# A nanobody on a SET domain: notes on a greasy strand with charged edges

## The site and the starting contacts

The target was a SET domain-containing protein-lysine N-methyltransferase from Verrucomicrobiota, a member of a family that transfers methyl groups to lysine side chains. The binder was a nanobody. Structures and binding effects alike came from a structure prediction model; none was measured in a laboratory.

The site poses a mixed problem. Greasy and aromatic target residues (F51, F58, V62, M63, L94) sit close to polar and charged ones (H52, N85, H86, D120). A binder has to bury oily side chains against the first group while satisfying the second.

Target sequence: MSKIQKWTAEDFEIRTSTIEGAGMGLFARHAIGKEDTIGYYTGEVITEKEFHDPNRPFSAYVMWVTKDHILVGEGPKANYTRYINHDDEPNAFLVVSSRWKTARFQALRDIEPGEEILFDYGEDYWE

Starting binder sequence: QVQLQESGGGLVQAGGSLRLSCAAAGRTDSLAFMGWFRQAPGKEREFVGTMDLSDGYTYYADSVKGRFIISRDNAKNTVYLQMNSLKPEDTAVYYCAANGPGIMILNNMKYWGQGTQVTVSS

The predicted pose of the binder on its target:
């Protein structure tokens, strides 16, 4: 069971990313403490079979939690965390739980207001 | 780290074909996906297609499905984009991009090439 989420969509701003070519990014409106849960990656849940279905519209934005629990980060069930971009010097990290079927971002260090939230792709943690 | 180098861009008539190549160098054993994005002038960069390097399975944006084909050279860490039945709206700078395992694609891939221009004239 996840801890009570301290931050919600209104605590972040979506605007042009500081990362060249990345489009939009996610920015903190408030100071965020080290290890705070920034948010859970949300979306429609599909299986690998559904992901490979040629009749299903393809989405490039997926969080692969397990073979039968793939989160699609587009559409009405997606949230602000889909805008978190990669950087080699991150201030956040991804925690994946196959048991709870969740993927969440946590602050790697204290984050000041106005900073873009960034994580290092491939440096995820598993519970 | 991983370096990606595209080649094969150019000018082609509508209805024609073109093949792009992307060679990967460096720590290529850390890669799980390699694929293609494109950016037309005044537009946001958009996904074109990707290959899962573990089994060769390919995924495509709806706008290119059936016309574009991603393949690879097993020996050379090279991924190709065969573009058939080209349309003026396919005109863009095409970028090779790659990620490690876990998240397939986000707003920002980990590794990027420099881009190669494709121009489709009517």
């Amino acid at each position: 069971m996840s801890k009570i989420q301290k931050w919600t969509a209104e605590d972040f701003e979506i605007r042009t990313s500081t990362i060249e070519g990345a489009g939009m990014g996610l920015f903190a409106r408030h100071a965020i403490g080290k290890e705070d849960t920034i948010g859970y990656y949300t979306g429609e849940v599909i299986t690998e079979k559904e992901f490979h279905d040629p009749n299903r519209p393809f989405s490039a934005y997926v969080m692969w939690v397990t073979k039968d629990h793939i989160l699609v980060g587009e559409g009405p069930k997606a949230n602000y965390t889909r805008y978190i971009n990669h950087d080699d010097e991150p201030n956040a990290f991804l925690v994946v739980s196959s048991r709870w079927k969740t993927a969440r971002f946590q602050a790697l260090r204290d984050i000041e207001p106005g900073e873009e939230i960034l994580f290092d792709y491939g440096e995820d943690y598993w519970e | 780290q991983v370096q990606l180098q595209e080649s094969g861009g150019g000018l082609v008539q509508a209805g024609g074909s073109l093949r792009l190549s992307c060679a990967a160098a460096g720590r290529t054993d850390s890669l799980a996906f390699m694929g293609w994005f494109r950016q037309a002038p005044g537009k946001e960069r958009e996904f074109v297609g990707t290959m899962d390097l573990s089994d060769g399975y390919t995924y495509y944006a709806d706008s290119v499905k059936g016309r574009f084909i991603i393949s690879r050279d097993n020996a050379k860490n090279t991924v190709y984009l065969q573009m058939n039945s080209l349309k003026p709206e396919d005109t863009a700078v095409y970028y090779c991009a790659a990620n490690g395992p876990g998240i397939m694609i986000l707003n920002n891939m980990k590794y990027w090439g420099q881009g190669t221009q494709v121009t489709v004239s009517s």

Residues are numbered sequentially along each chain, not by an antibody scheme. In the starting model, the binder's CDR2 residue Y59 lay against the target's F51, H52 and F58 and hydrogen-bonded to H52. In CDR3, I103 met M63 and L94, M104 met F51 and V62, and K110 formed a salt bridge with D120. Framework residues R45 and F47 touched G21 and the F58/A60 patch.

## Y59, Y57 and the turn of CDR3

Trial 1 combined Y59D, G100A and G102Y. Set against the starting design, the variant was predicted to be far inferior in binding, so the start was kept. Y59 had supplied ring contacts and a hydrogen bond, while G100 and G102 only grazed the target's Y121. The model found no clear placement for the variant. Aspartate has no aromatic ring, which may have cost the CDR2 contact, though the three swaps were not separated.

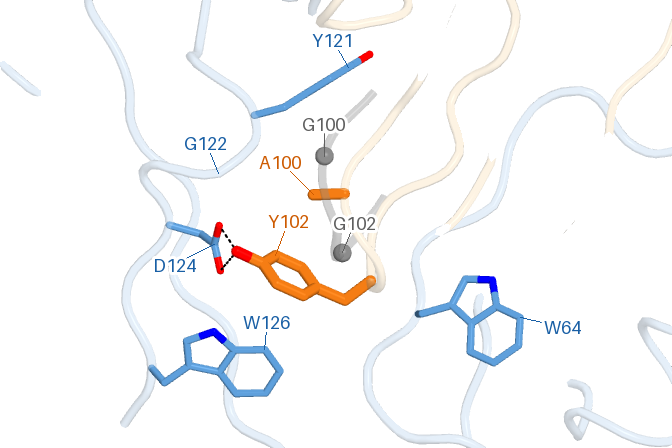
Close-up of G102Y/G100A with target residues W64, Y121, G122, D124 and W126; old side chains are gray, new ones orange and the target's residues blue. Only one of the repeated predictions is pictured each time, with dashes for its possible hydrogen bonds; some don't hold up in repeat predictions, and the text doesn't count them.

Trial 2 paired Y57R with P101R. For this variant, the interface was predicted to bind about as well as before, and the start remained the best design so far. Y57 had no steady contact; R57 reached the target's H52 and hydrogen-bonded to it. R101, like P101, merely brushed Y121. The new contact probably added little because Y59 already engaged H52.

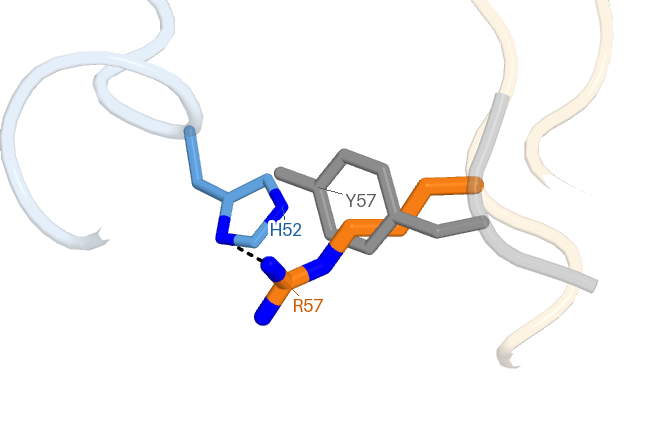
Close-up of Y57R with target residue H52.

## The far arm of CDR3

Trial 3 brought I105R and L106V. The pair was predicted to leave binding about unchanged, and the start was kept. I105 had skimmed A60, Y61 and V62. R105 lay against Y61 and hydrogen-bonded to N85 and to the backbone of R82 and I84, while V106 touched A60 only lightly. The binder also shifted: F47 lost A60, and D55 came near the target's E48, acid beside acid. The gains and losses may have cancelled.

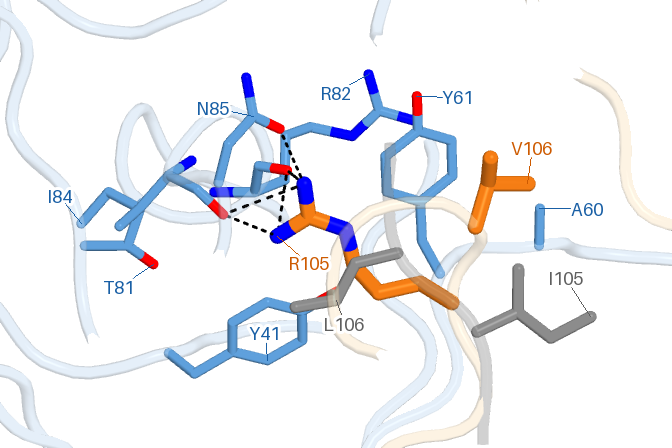
Close-up of I105R/L106V with target residues Y41, A60, Y61, T81, R82, I84 and N85.

Trial 4 made the swaps L106E and K110A. Compared with the starting design, this variant's predicted binding was far inferior, and it was not carried forward. L106 had made only slight contact with Y61, but K110 touched H86 and Y121, bridged to D120 and hydrogen-bonded to the backbone of Y121. Alanine cannot form a salt bridge, a likely part of the loss. No trustworthy arrangement emerged, and L106E may have contributed.

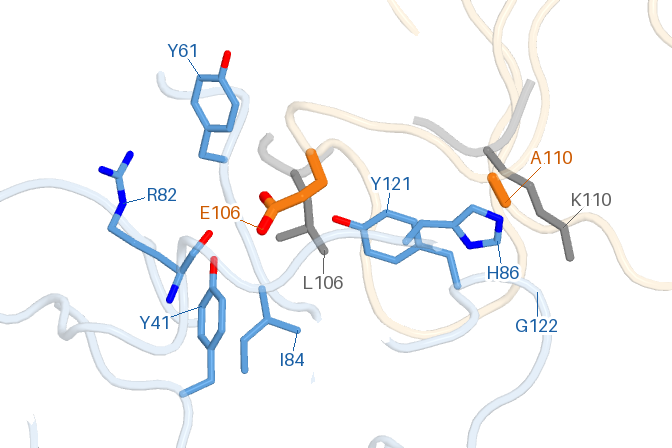
Close-up of K110A/L106E with target residues Y41, Y61, R82, I84, H86, Y121 and G122.

Trial 5 joined Y57A, I105Y, L106R and K110S. For this variant, the interface was predicted to bind far worse, leaving the start in place. K110 was again the residue with the most to lose. Serine is polar but uncharged, so it too would leave D120 without its partner. The model gave no dependable pose, and the four swaps cannot be ranked.

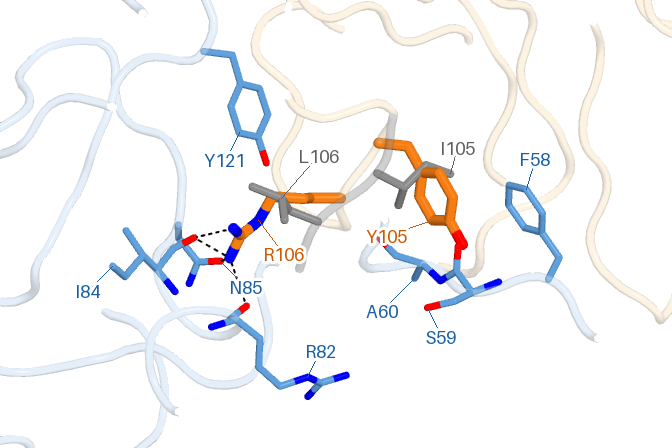
Close-up of I105Y/L106R with target residues F58, S59, A60, R82, I84, N85 and Y121.

## CDR2 and CDR3 changed together

Trial 6 combined Y59R, I105V and N107R. The trio was predicted to weaken binding, and the start was kept. Y59 had its contacts with F51, H52 and F58, and N107 lay against Y61 while hydrogen-bonding to the backbone of R82. The variant had no well-defined pose. Arginine at 59 lacks the aromatic ring, one plausible cause among three swaps.

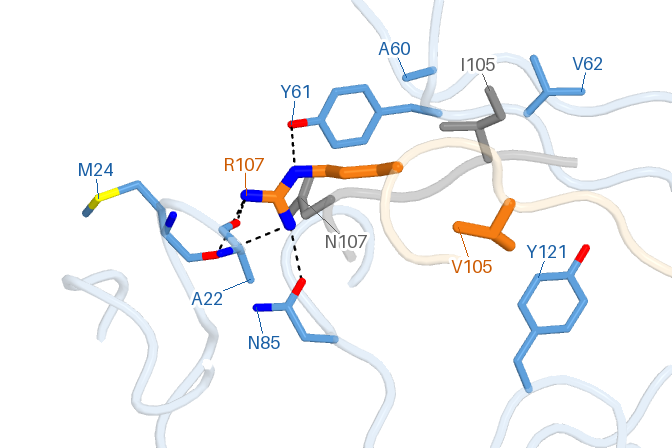
Close-up of N107R/I105V with target residues A22, M24, A60, Y61, V62, N85 and Y121.

Trial 7 brought Y57N, N99H and I105N. Measured against the starting design, the variant's predicted binding was inferior, so nothing changed in the design carried forward. N99 had rested on the target's Y121, I105 had touched its surroundings lightly, and Y57 had no steady contact. With the variant's placement uncertain, these modest contacts do not explain the loss.

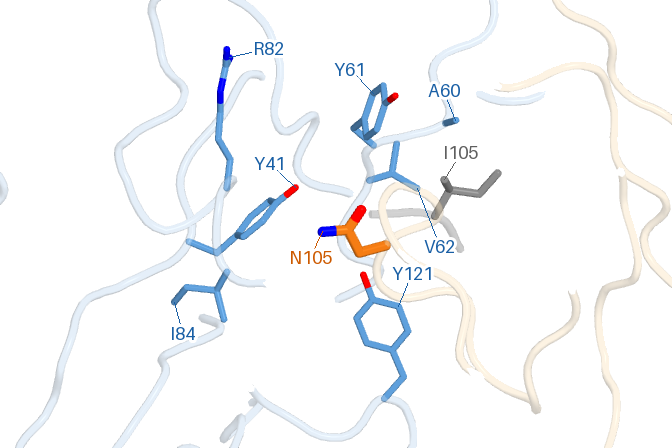
Close-up of I105N with target residues Y41, A60, Y61, V62, R82, I84 and Y121.

Trial 8 paired Y59E with I105F. For this variant, the interface was predicted to bind worse, and the start stayed the best design so far. Glutamate, like aspartate, has no ring to set against F51 and F58, which may explain part of the loss. Phenylalanine at 105 was a second, unseparated change, and the model could not place the variant reliably.

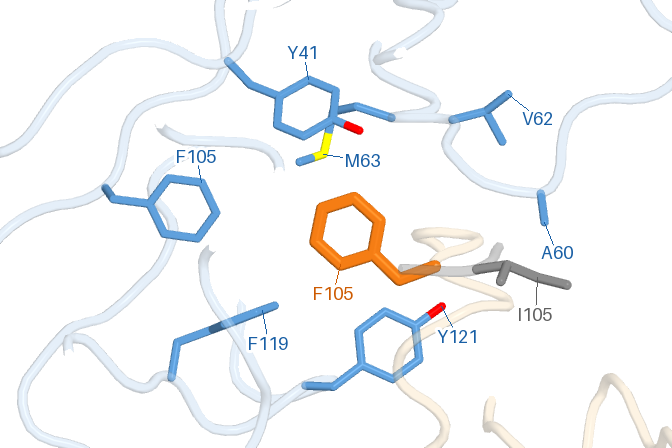
Close-up of I105F with target residues Y41, A60, V62, M63, F105, F119 and Y121.

Trial 9 made three neighboring swaps, L106R, N107Y and N108R. Together they were predicted to weaken binding greatly, and they were dropped. N107 had hydrogen-bonded to the backbone of R82, and N108 had touched N85 and hydrogen-bonded to the backbone of H86. All three replacements are larger than the originals, so crowding is a reasonable guess. The pose was left unresolved.

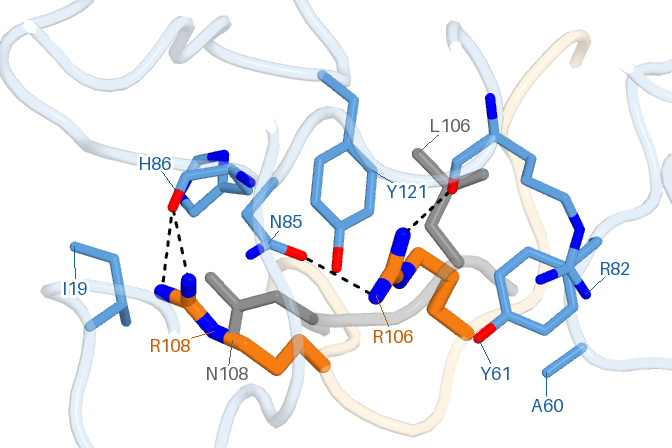
Close-up of N108R/L106R with target residues I19, A60, Y61, R82, N85, H86 and Y121.

## The middle of CDR3

Trial 10 joined Y57N, I103G and I105N. Against the starting design, the variant's predicted binding was far inferior, and the start was retained. I103 had lain against M63 and L94, with its backbone hydrogen-bonded to Y121. Glycine has no side chain to fill that greasy contact, a likely contributor, although I105N changed too. No firm pose was returned.

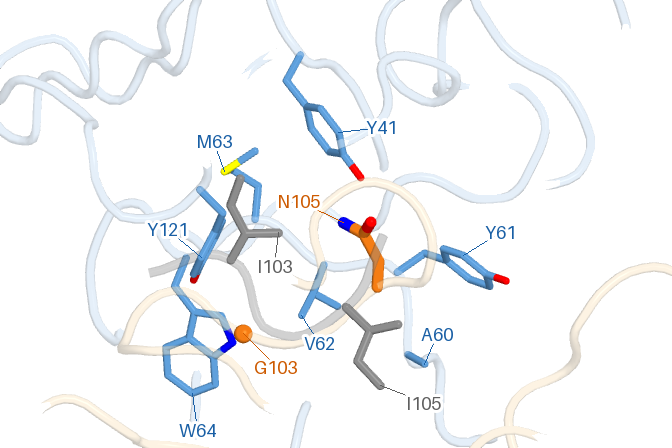
Close-up of I105N/I103G with target residues Y41, A60, Y61, V62, M63, W64 and Y121.

Trial 11 paired D52Y with I103G. For this variant, the interface was predicted to bind worse, and the start was still the design to beat. D52 had no steady contact, so the missing isoleucine side chain is the likelier cause. Still, a tyrosine at 52 could have interfered, and the variant's pose was too uncertain to show it.

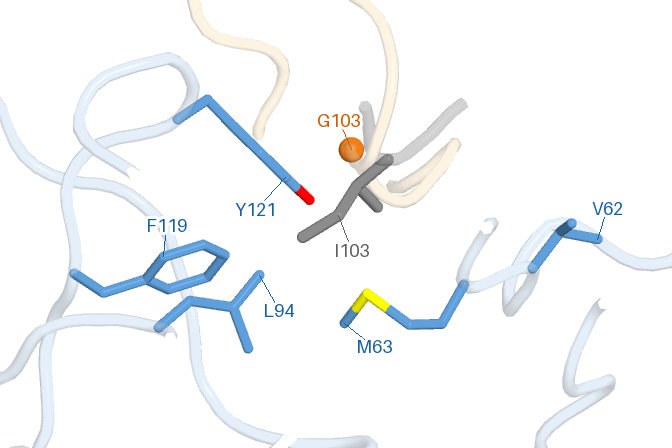
Close-up of I103G with target residues V62, M63, L94, F119 and Y121.

Trial 12 combined P101M and I105V. The pair was predicted to leave binding about the same, and the start was kept. V105 lay against Y61 and Y121, with a backbone hydrogen bond to Y121, while M101 lost even the faint touch P101 had made. The pose moved, bringing N108 onto H86 but D52 near E48, two like charges. Valine is greasy like isoleucine, which may be why the change was tolerated.

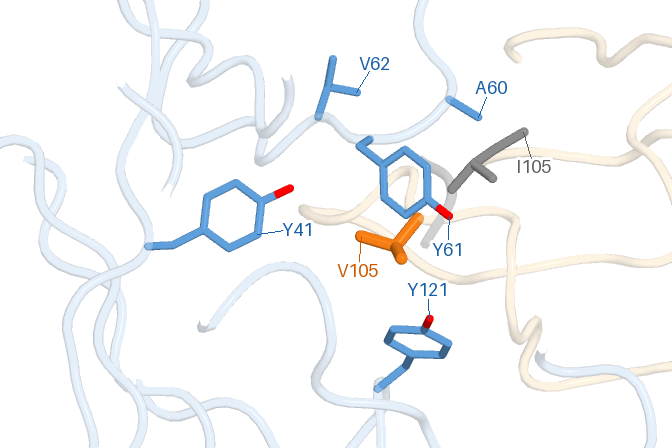
Close-up of I105V with target residues Y41, A60, Y61, V62 and Y121.

Trial 13 made the swaps N99Q and M104K. Set against the starting design, the variant was predicted to be far superior in binding, and it became the best design so far. Q99 kept the contact with Y121. M104 had met F51 and V62; K104 instead lay against W64 and paired with it backbone to backbone. Y59 also gained W64, and E44 gained G23. These contacts do not fully account for so large a change, nor do they divide the credit.

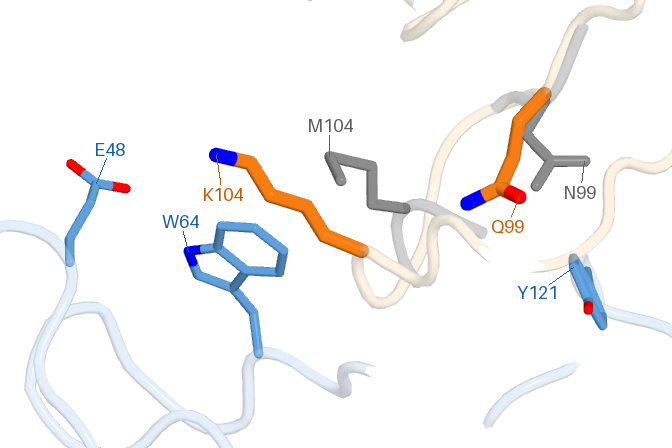
Close-up of M104K/N99Q with target residues E48, W64 and Y121, the old binder laid onto the new pose.

## The W64 strand and the E48 edge

Trial 14 started from that design and brought D55S, G102I, I103G and K104A. For this variant, the interface was predicted to bind better, and all four swaps were carried forward. I103 had covered M63, W64, L94 and V96; G103 only skimmed that strand, but I102 now rested on V96. A104 kept the backbone pairing with W64, and F33 gained contact with W64. Isoleucine at 102 may have replaced some of the greasy contact lost at 103. One flaw appeared: D52 sat near E48, both negative.

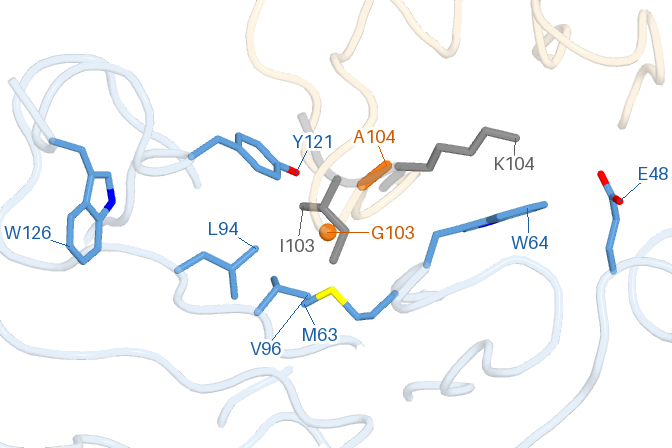
Close-up of I103G/K104A with target residues E48, M63, W64, L94, V96, Y121 and W126.

Trial 15 combined A32G, D52N and Y111R. The trio was predicted to strengthen binding, and it became the new best design. N52 hydrogen-bonded to E48 where D52 had faced it with like charge; S55 and Y59 gained hydrogen bonds to E48 as well. Positions 32 and 111 had no steady contact before or after. Removing the repulsion is the likeliest reason, though the swaps were not tested apart.

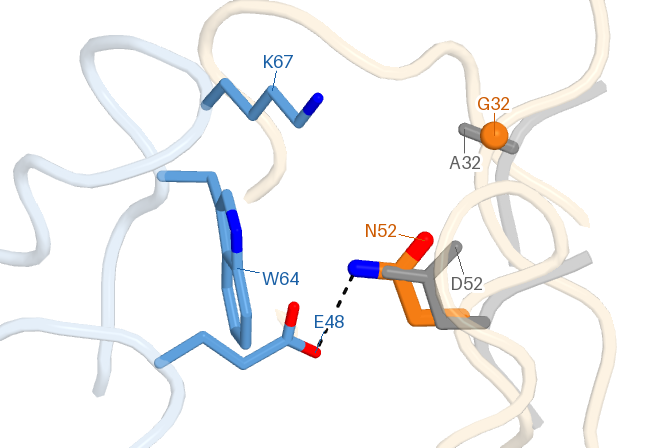
Close-up of D52N/A32G with target residues E48, W64 and K67.

Trial 16 paired P101L with R111K. Against the trial 15 design, the variant's predicted binding was indistinguishable, so that design was kept. P101 had barely reached W64; L101 rested on W64 and K67. Meanwhile I102 gave up V96 for T66. One greasy contact gained and another lost may have balanced out. Position 111 stayed clear of the target.

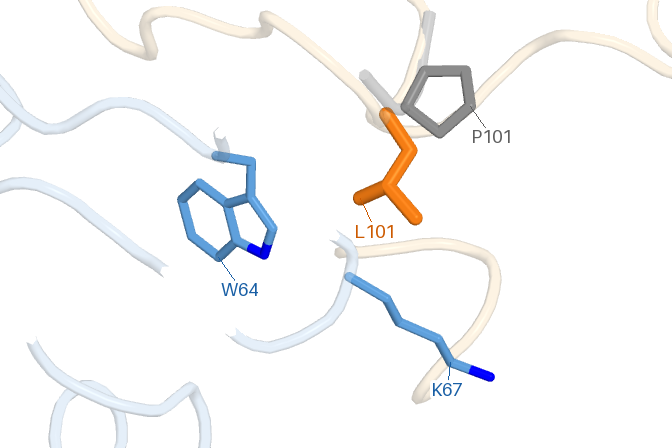
Close-up of P101L with target residues W64 and K67.

Trial 17 joined F33I, Y59W, G103A and L106K. For this variant, the interface was predicted to bind far worse, and it was rejected. L106 had by then settled among F51, A60, V62 and W64, so a charged lysine there is a plausible cause. But F33 had touched W64, and Y59 had touched E48, F51, H52, F58 and W64, so the other swaps may share the blame. The model offered no credible pose.

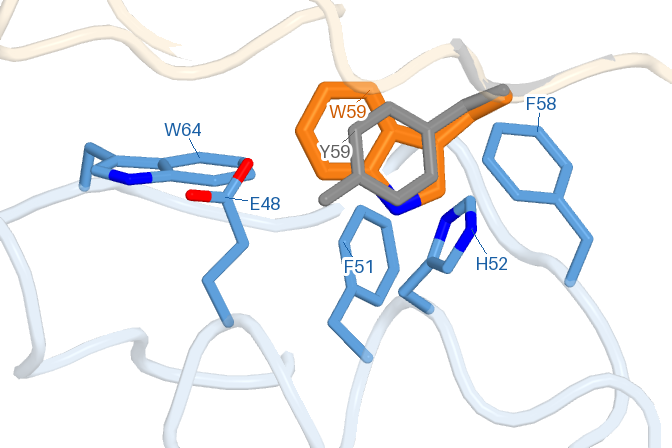
Close-up of Y59W with target residues E48, F51, H52, F58 and W64, the variant laid onto the earlier design's pose.

The best design overall was therefore the one from trial 15, predicted to bind far better than the start.

Final binder sequence: QVQLQESGGGLVQAGGSLRLSCAAAGRTDSLGFMGWFRQAPGKEREFVGTMNLSSGYTYYADSVKGRFIISRDNAKNTVYLQMNSLKPEDTAVYYCAAQGPIGAILNNMKRWGQGTQVTVSS

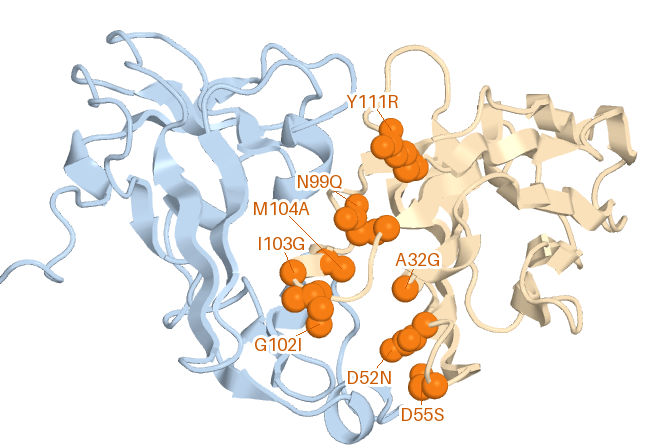
The whole final complex, target pale blue and binder pale orange, with side chains that differ from the start as orange spheres.

## What this target wants from a binder

The predictions favor tyrosine at 59, where it touches F51, H52, F58 and W64 and hydrogen-bonds to E48. Aspartate, glutamate, arginine and tryptophan there all appeared in losing variants, always with other swaps. The first three lack a ring; tryptophan has one but lacks tyrosine's hydroxyl.

Facing E48, they favor neutral polar side chains such as N52 and S55 over acids. At 110 they favor lysine, which bridges to D88 and D120 in the final model; alanine and serine both accompanied large losses, though L106 had also become charged each time.

Position 106 appears to want a greasy side chain: valine was tolerated, while glutamate, arginine and lysine came only in far weaker variants. Position 105 was more forgiving, since both valine and arginine appeared in variants that held level. Asparagine is the safer choice at 107 and 108, where larger replacements appeared only in losing combinations.

Position 103 depends on its setting. Glycine accompanied losses in the starting design but a gain after the loop had changed, alongside I102 and A104. In the final model, G103 and A104 pair with W64 through their backbones, and I102 covers V96. What the predictions favor, then, is greasy cover for the strand, a ring near F51 and F58, lysine for the acids, and no acid facing E48.